Student: The target is a YcxB-like protein domain-containing protein from Leptospirillum.

Target sequence: MEKERYVLIPDKKGALWSGLFHGSALFMSGILSYEYYGQGHPSVLFYVFFFSFWLALFSGYTSVLNNCLLLTPRSLKSVTTTDKSVILEWKNGDADEIVRKLNFQGGRTILGVWGDTVDKRRVQATIRRNSVTKEQFTKLLKELEGIRDSEKSKN

Starting binder: SEERLELLALVFISLNYQAFKALFFGPDDDDDDDDDDDDDAEASLVADFVSILALVLTNPNPKGIRRIAEEVQSGRRMTAEAARKILAEEQ

A model of the two together, with the target as the first chain:
Amino acid sequence: MEKERYVLIPDKKGALWSGLFHGSALFMSGILSYEYYGQGHPSVLFYVFFFSFWLALFSGYTSVLNNCLLLTPRSLKSVTTTDKSVILEWKNGDADEIVRKLNFQGGRTILGVWGDTVDKRRVQATIRRNSVTKEQFTKLLKELEGIRDSEKSKN
Amino acid sequence: SEERLELLALVFISLNYQAFKALFFGPDDDDDDDDDDDDDAEASLVADFVSILALVLTNPNPKGIRRIAEEVQSGRRMTAEAARKILAEEQ
């Protein structure tokens, strides 16, 4: 059995910048919701920014604590590739194995990986570029391409 | 003013949309740049985002904010330097 296991480390620089982004969005959403409420016009824009404030709070939690700092139970602990699958190990001890419809998309800072388990649940993980070494990131991408392309050639 | 408030909201929404595009679809730039120091791209994006919001929040003149909103909606990436220039021109 050929397996490559990639253990993630915190992305502290990403946590700093994502924290500033989400903090600014949270601050601005709060100001805009306050201003639209204070005009005595409970407009659609008040509700948009009111709920956007809470969305920014939850997306900040996901980005900073879950994805960058890896400090939550559902933070990704490791990714393991095999010939035909990707195993996502979570910090709470759970694991999900993507066996079908593997796909991924990555820019220069994050890599998104998703697919279906054998019981047809859709799972998704986010991997910060700085959570692995540059060599590991390159190797992981090649392995993901190989697994995705192997599935396409069977069908 | 009501106009200023609407323009602030528009700039904020537009900047968030551009950030969303950058995260999900990657840069519109198709050049394969082998630059190893890509950490500055996220830093630069966030610094511009924060600076532009601060500039429009502290500026009372809706004409400058309107120009910024129009530029951000065109799809071009707005820098903090460009935003400062626009606001200075509309003084």
């Amino acid at each position: 059995m050929e397996k490559e296991r990639y253990v993630l480390i915190p992305d502290k620089k990403g946590a700093l910048w994502s924290g500033l982004f989400h903090g600014s969005a949270l601050f601005m959403s709060g100001i805009l919701s306050y201003e639209y409420y204070g005009q005595g016009h409970p407009s659609v824009l008040f509700y948009v920014f009111f709920f956007s404030f809470w969305l920014a709070l939850f997306s900040g939690y996901t980005s900073v604590l879950n994805n960058c700092l890896l400090l939550t139970p559902r933070s990704l602990k490791s990714v393991t590739t095999t010939d035909k699958s990707v195993i996502l190990e979570w910090k709470n001890g759970d694991a999900d194995e993507i066996v079908r419809k593997l796909n991924f998309q990555g820019g220069r800072t994050i890599l998104g990986v998703w697919g279906d388990t054998v019981d047809k649940r859709r799972v998704q993980a986010t991997i910060r570029r700085n959570s692995v070494t540059k060599e590991q990131f390159t190797k992981l991408l090649k392995e993901l391409e190989g697994i995705r392309d192997s599935e396409k050639s069977k069908n | 003013s009501e106009e200023r408030l609407e323009l602030l909201a528009l700039v904020f929404i537009s900047l968030n949309y551009q950030a969303f595009k950058a995260l999900f679809f990657g840069p519109d730039d198709d050049d394969d740049d082998d630059d190893d120091d890509d950490d500055d791209a996220e830093a630069s994006l966030v610094a511009d985002f924060v600076s532009i919001l601060a500039l429009v929040l502290t500026n009372p003149n809706p004409k400058g904010i309107r120009r910024i909103a129009e530029e951000v909606q065109s799809g071009r990436r707005m820098t903090a330097e460009a935003a400062r220039k626009i606001l200075a021109e509309e003084q």

All structures and binding outcomes here are predicted from models of the complex, not measured.

What does p.Glu6Arg/p.Phe12Leu/p.Ala43Val/p.Gln73Ala do to the binder?

Tutor: Binder Phe12 lies against target Ala25, Met28, Ser29, Leu32 and Phe49. Glu6 grazes target Tyr36, Ala43 meets target Trp17, and Gln73 has no stable partner. The variant ranks far worse, with no reliable placement on the target. Losing the broadly packed ring is one plausible cause.

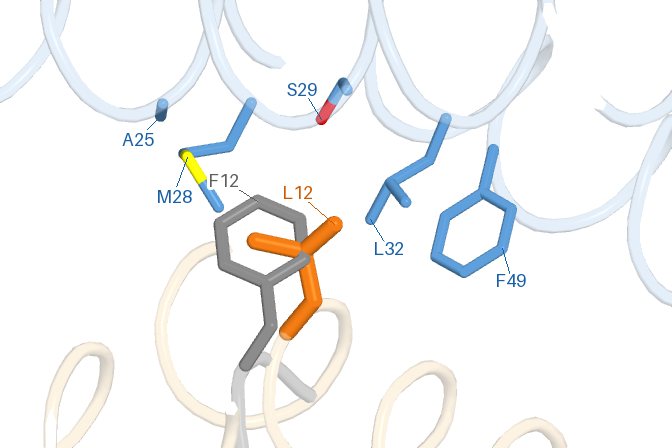
Position of p.Phe12Leu beside target Ala25, Met28, Ser29, Leu32 and Phe49, with the old side chain gray, the new orange and target residues blue. Only one of the repeated predictions is pictured each time, with dashes for its possible hydrogen bonds; the text counts only contacts that most of the models share.

Student: Next is p.Leu23Ala/p.Val46Phe. What do those residues touch?

Tutor: Leu23 brushes target Ile110, while Val46 nestles among target Trp17, Leu20 and Phe21. The result is a large predicted loss and an uncertain binding mode. A ring may be too bulky for valine's space.

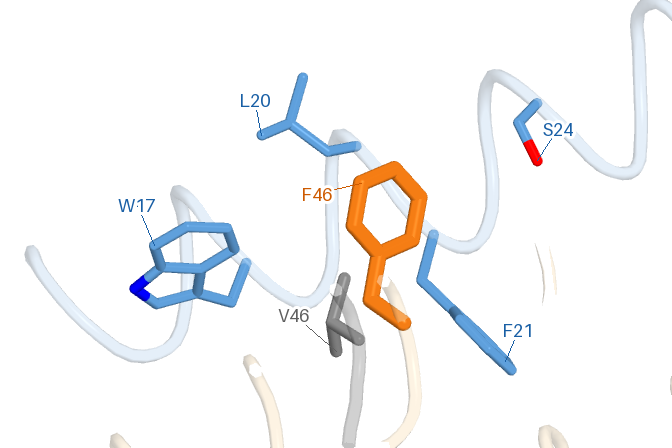
p.Val46Phe with target Trp17, Leu20, Phe21 and Ser24.

Student: And p.Leu5Lys/p.Leu8Ile, in the first helix?

Tutor: Leu5 rests on target Glu35 and Tyr36, and Leu8 skims target Met28 and Leu32. This ranks worse. Lys5 forms a salt bridge with Glu35 but gives up Tyr36, Ile8 only grazes Met28, and binder Phe12 leaves target Ser29. An exposed charge pair may not repay the lost packing.

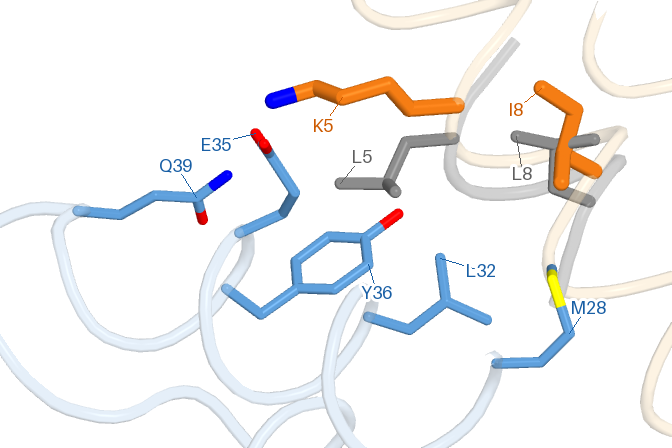
p.Leu5Lys/p.Leu8Ile with target Met28, Leu32, Glu35, Tyr36 and Gln39.

Student: What about p.Leu5Tyr/p.Phe24Leu/p.Ala43Phe/p.Phe49Asp?

Tutor: Besides Leu5 and Ala43, this replaces binder Phe24, which brushes target Gln105, and binder Phe49, which covers target Phe21 and Ser24. It is computed to be strongly unfavorable, with no dependable complex. Putting aspartate's charge against an aromatic surface could contribute.

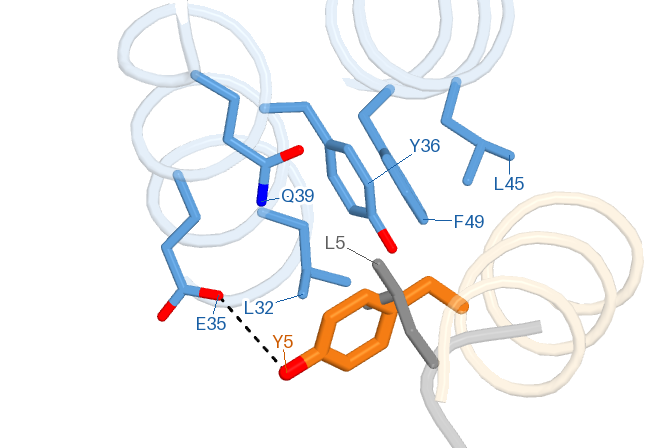
p.Leu5Tyr with target Leu32, Glu35, Tyr36, Gln39, Leu45 and Phe49.

Student: How does p.Asp33Lys/p.Val46Tyr fare?

Tutor: Asp33 is a loop residue without a lasting contact, and Val46 sits against target Trp17, Leu20 and Phe21. The variant ranks much worse and cannot be placed confidently. Both aromatics at binder position 46 accompany this result, suggesting crowding, though neither comes alone.

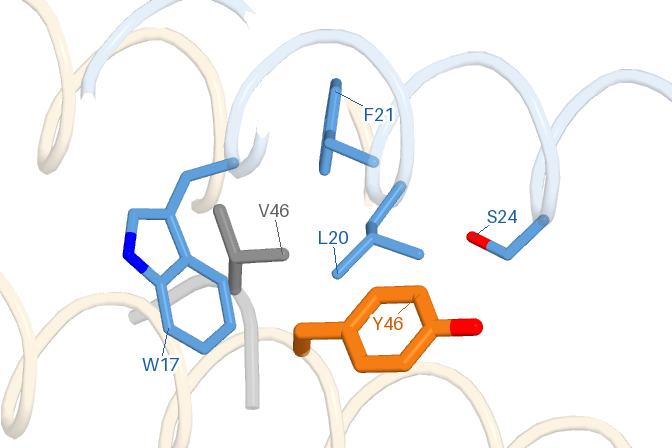
p.Val46Tyr with target Trp17, Leu20, Phe21 and Ser24.

Student: Then p.Leu8Gln/p.Asp38Asn/p.Phe49Pro/p.Leu53Phe?

Tutor: Asp38 makes a salt bridge with target Arg108, Leu53 meets target Met28, Leu8 is peripheral, and binder Phe49 covers target Phe21 and Ser24. The set is predicted to be highly deleterious, and no clear pose emerges. Proline at 49 removes a ring and may disrupt the second helix.

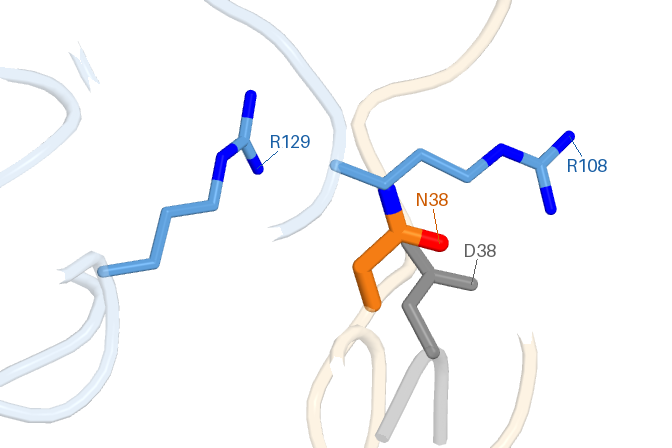
p.Asp38Asn with target Arg108 and Arg129.

Student: p.Asp38Pro/p.Phe49Tyr changes that same salt bridge and ring. What happens?

Tutor: It ranks better and becomes the parent sequence. Pro38 leans on target Arg129, and Tyr49 keeps target Phe21 and Ser24, so the bridge appears dispensable. Proline is often tolerated near a helix's start, which may apply here, but either edit could supply the gain.

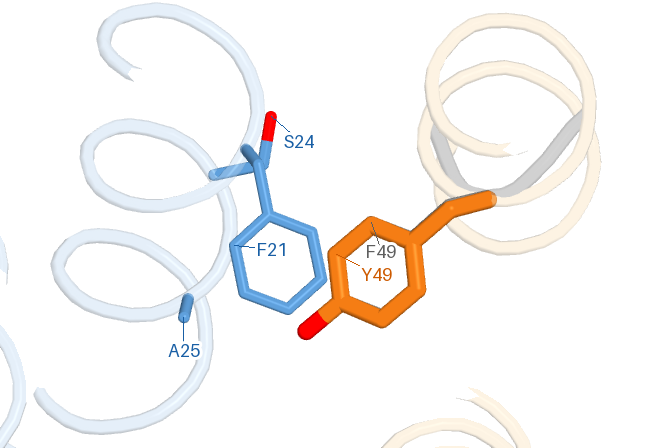
p.Phe49Tyr with target Phe21, Ser24 and Ala25.

Student: From there, what of p.Pro38Asp/p.Ala41Asp/p.Ala43Gly/p.Tyr49Val?

Tutor: These residues meet target Arg129, Arg108, Trp17 and the Phe21–Ser24 patch, respectively. A large loss is predicted, with no trustworthy pose. Glycine and valine offer less packing surface and favor helices less, which may outweigh any attraction between the aspartates and the target's arginines.

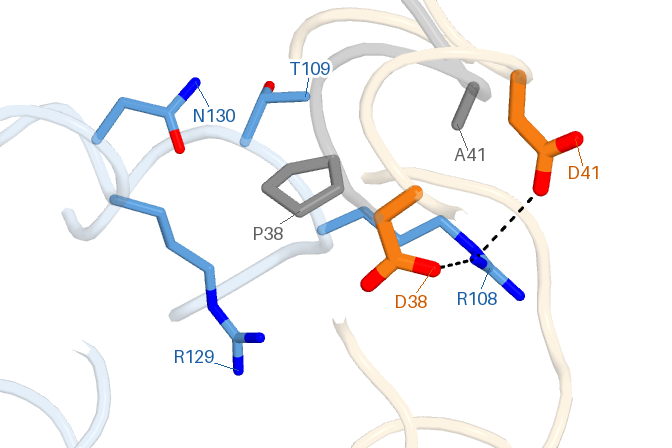
p.Pro38Asp/p.Ala41Asp with target Arg108, Thr109, Arg129 and Asn130.

Student: And p.Ser14Val/p.Phe24Ala/p.Asp32Glu/p.Asp36Glu?

Tutor: Only Phe24 touches the target, lightly, at Gln105. The variant is computed to be favorable and is carried forward. Ala24 grazes target Gly107, Arg108 and Ile110, while the other new residues make no stable contact. Binder Ala22's backbone now hydrogen-bonds to target Arg108, and binder Leu23 reaches target Phe21. Removing the ring may let this segment settle closer.

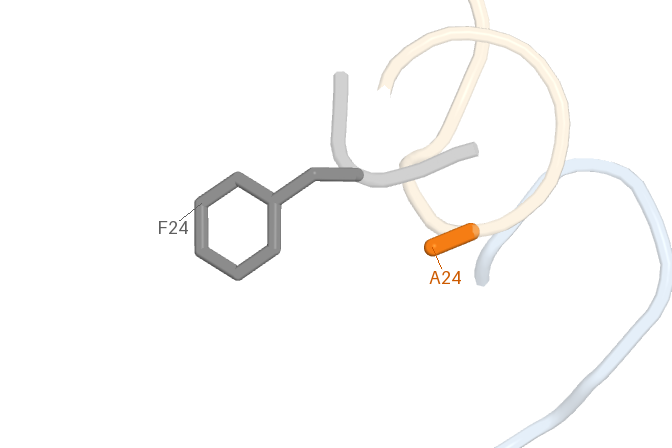
p.Phe24Ala, with the old binder overlaid on the new pose and no target residue near enough to draw.

Student: What follows from p.Phe12Ser/p.Tyr49Leu?

Tutor: Phe12 now spans target Ala25, Met28, Leu32 and Phe49, and Tyr49 covers target Phe21 and Ser24. Replacing both ranks far worse. Ser12 retains only Met28, and Leu49 only Phe21, which binder Leu23 no longer reaches. The smaller side chains probably leave this largely hydrophobic face poorly covered.

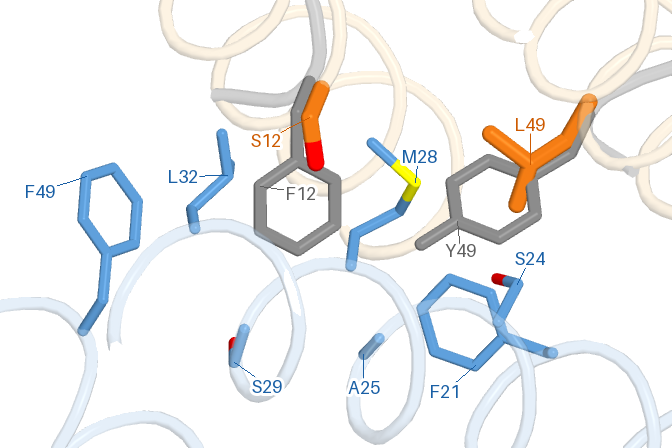
p.Phe12Ser/p.Tyr49Leu with target Phe21, Ser24, Ala25, Met28, Ser29, Leu32 and Phe49.

Student: How about p.Phe12Tyr/p.Ala47Phe?

Tutor: Phe12 holds that same patch, and Ala47 skims target Trp17. The pair is predicted to be neutral, so the parent sequence stays. Tyr12 preserves the packing and adds hydrogen bonds to target Ser29 and the Ala25 backbone, while Phe47 still only skims Trp17. The new bonds may merely offset the cost of taking a hydroxyl out of water.

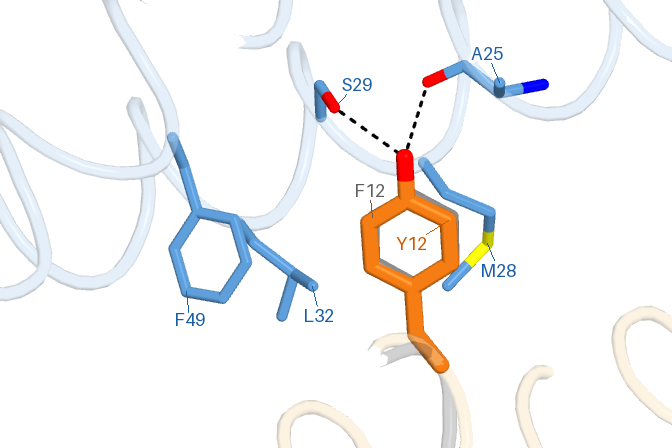
p.Phe12Tyr with target Ala25, Met28, Ser29, Leu32 and Phe49.

Student: What about p.Glu6Asp/p.Asn16His?

Tutor: Both old residues make glancing contacts, Glu6 with target Tyr36 and Asn16 with target Phe21 and Ala25. This brings a predicted gain and a new parent sequence. Asp6 and the backbone of binder Leu5 hydrogen-bond to Tyr36, and His16 lies against Phe21. The shorter acid and the flat ring may each fit their neighbors better.

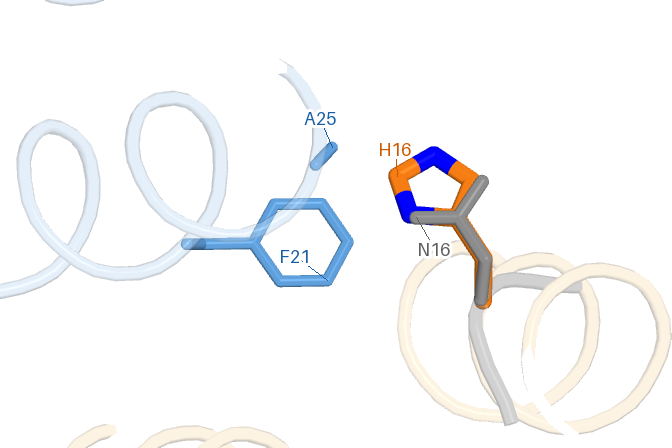
p.Asn16His with target Phe21 and Ala25.

Student: And p.Leu23Asn/p.Leu53Trp?

Tutor: Leu23 contacts target Phe21 and bonds through its backbone to target Thr109, while Leu53 rests on target Met28. The variant ranks worse. Asn23 holds neither partner, Trp53 stays on Met28, and contacts shift along the first helix. Polar asparagine is probably a poor match for Phe21.

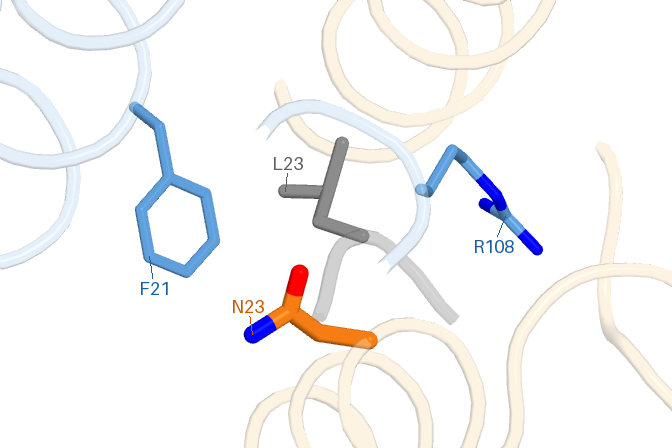
p.Leu23Asn with target Phe21 and Arg108.

Student: Where does p.Ala9Asn/p.Leu23Trp/p.Pro38Glu/p.Asp39Ser lead?

Tutor: Alongside Leu23, this changes Ala9, tucked against target Leu32, Tyr36 and Phe49; Pro38, now just grazing target Arg108; and Asp39, hydrogen-bonded to target Asn130. It is predicted to be strongly deleterious. Trp23 adds target Ser18 and His22, and Glu38 meets target Arg108 and Arg129. Asn9 bonds to Tyr36 but loses Leu32, and Ser39 loses its hydrogen bond. Those losses may matter, but the contacts do not explain so large a drop.

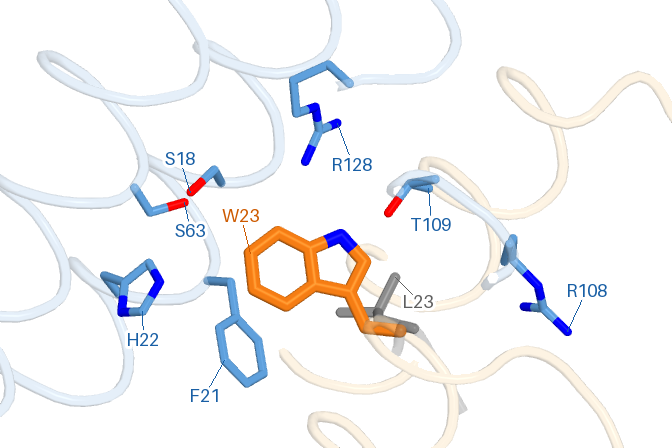
p.Leu23Trp with target Ser18, Phe21, His22, Ser63, Arg108, Thr109 and Arg128.

Student: What of p.His16Val/p.Ala19Met/p.Ala24Tyr/p.Tyr49Val?

Tutor: His16, Ala19 and Tyr49 all touch target Phe21, Tyr49 also meets target Ser24, and Ala24 brushes target Gly107 and Arg108. A loss is predicted. Val16 and Met19 keep Phe21 and Tyr24 reaches target Ile110, but Val49 has no lasting contact, and binder Leu23 leaves Phe21 and Thr109. Thinner coverage of Phe21 is a plausible reason.

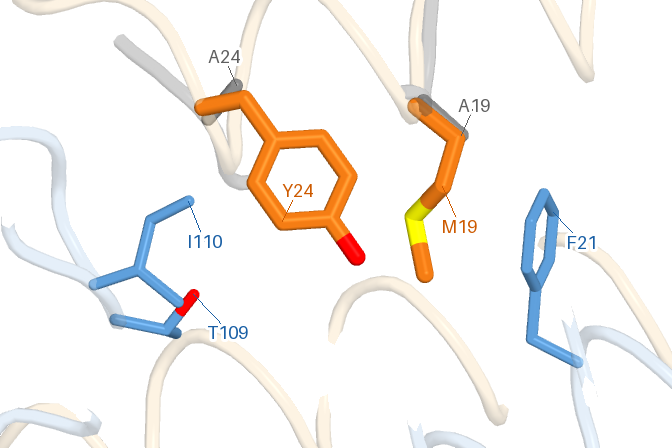
p.Ala24Tyr/p.Ala19Met with target Phe21, Thr109 and Ile110.

Student: Then p.Phe20Tyr/p.Ala43Leu?

Tutor: Phe20 grazes target Phe21, and Ala43 sits against target Trp17. This is computed to be unfavorable. Tyr20 packs against Phe21 and Leu43 keeps Trp17, but binder Ala22 and Leu45 lose target Arg108, and binder Val46 loses target Leu20. The added bulk may push neighboring residues away.

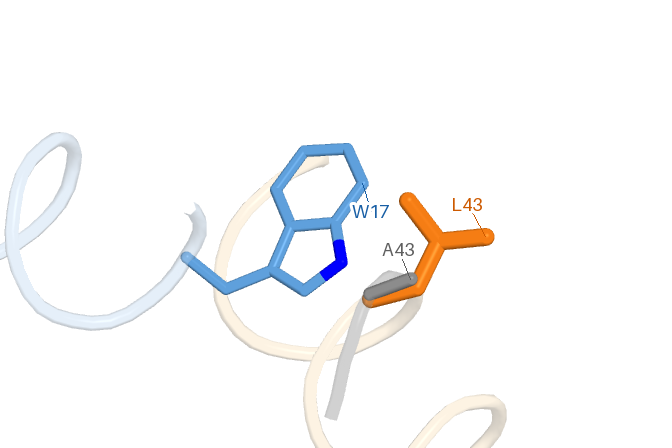
p.Ala43Leu with target Trp17.

Student: What happens with p.Leu5Lys/p.Ala9Val/p.Leu23Asp/p.Tyr49Gly?

Tutor: Leu5 and Ala9 adjoin target Tyr36, while Leu23 and Tyr49 cover target Phe21. The variant ranks far worse and has no convincing pose. Two new charges and a missing ring probably undermine both patches.

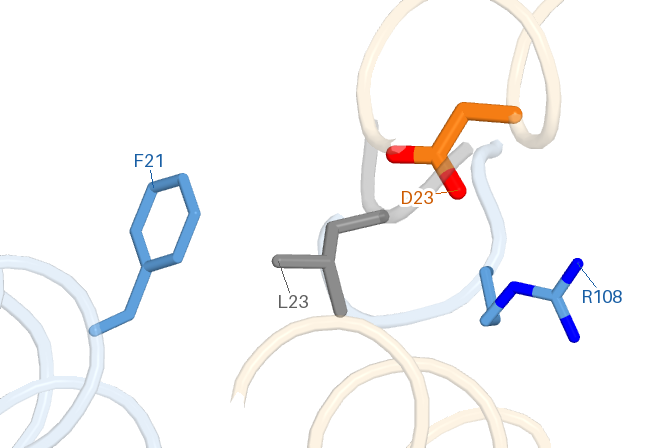
p.Leu23Asp with target Phe21 and Arg108, the variant overlaid on the earlier design's pose.

Student: And p.Leu8Arg/p.Leu57His?

Tutor: Leu8 skims target Leu32, and Leu57 rests on target Ile31. The ranking is about the same, and the parent sequence stands. Arg8 forms a salt bridge with target Glu35, and His57 keeps Ile31. Binder Ala24 gains a backbone bond to target Arg108 as binder Leu5 loses its bond to target Tyr36, so the changes may cancel.

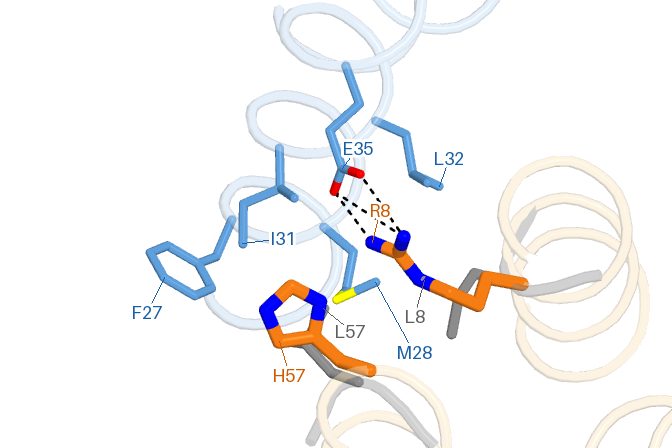
p.Leu57His/p.Leu8Arg with target Phe27, Met28, Ile31, Leu32 and Glu35.

Student: Which design is best overall?

Tutor: The one carrying p.Glu6Asp/p.Ser14Val/p.Asn16His/p.Phe24Ala/p.Asp32Glu/p.Asp36Glu/p.Asp38Pro/p.Phe49Tyr. It ranks far better than the start, with a confidently modeled interface.

Final binder: SEERLDLLALVFIVLHYQAFKALAFGPDDDDEDDDEDPDDAEASLVADYVSILALVLTNPNPKGIRRIAEEVQSGRRMTAEAARKILAEEQ

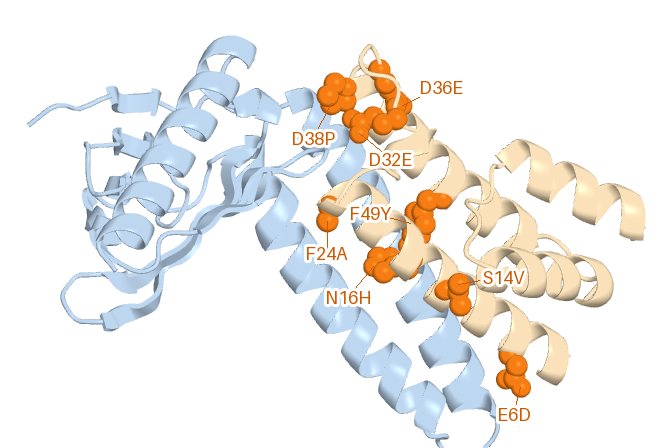
The final complex, with the target pale blue, the binder pale orange and side chains that differ from the start as orange spheres.

Student: So what does this target want from a binder?

Tutor: The predictions favor close hydrophobic packing from two helices, though grouped edits make each position's role an inference. Binder position 12 suits an aromatic against target Ala25, Met28, Leu32 and Phe49, and position 49 suits one against target Phe21 and Ser24. Binder His16 and Leu23 also cover Phe21. Compact side chains fit at binder Ala9, Ala24, Ala43 and Val46, the last two against target Trp17.

At the edges, the favored design sets Leu5 and Asp6 against target Tyr36, Asp39 against target Asn130, and Glu42 against target Arg128, with Pro38 near the second helix's start.

The predictions disfavor losing the rings at binder positions 12 and 49, adding bulk at 43 or 46, and putting polar side chains at 5 or 23. An extra salt bridge or hydrogen bond does not by itself ensure a predicted gain.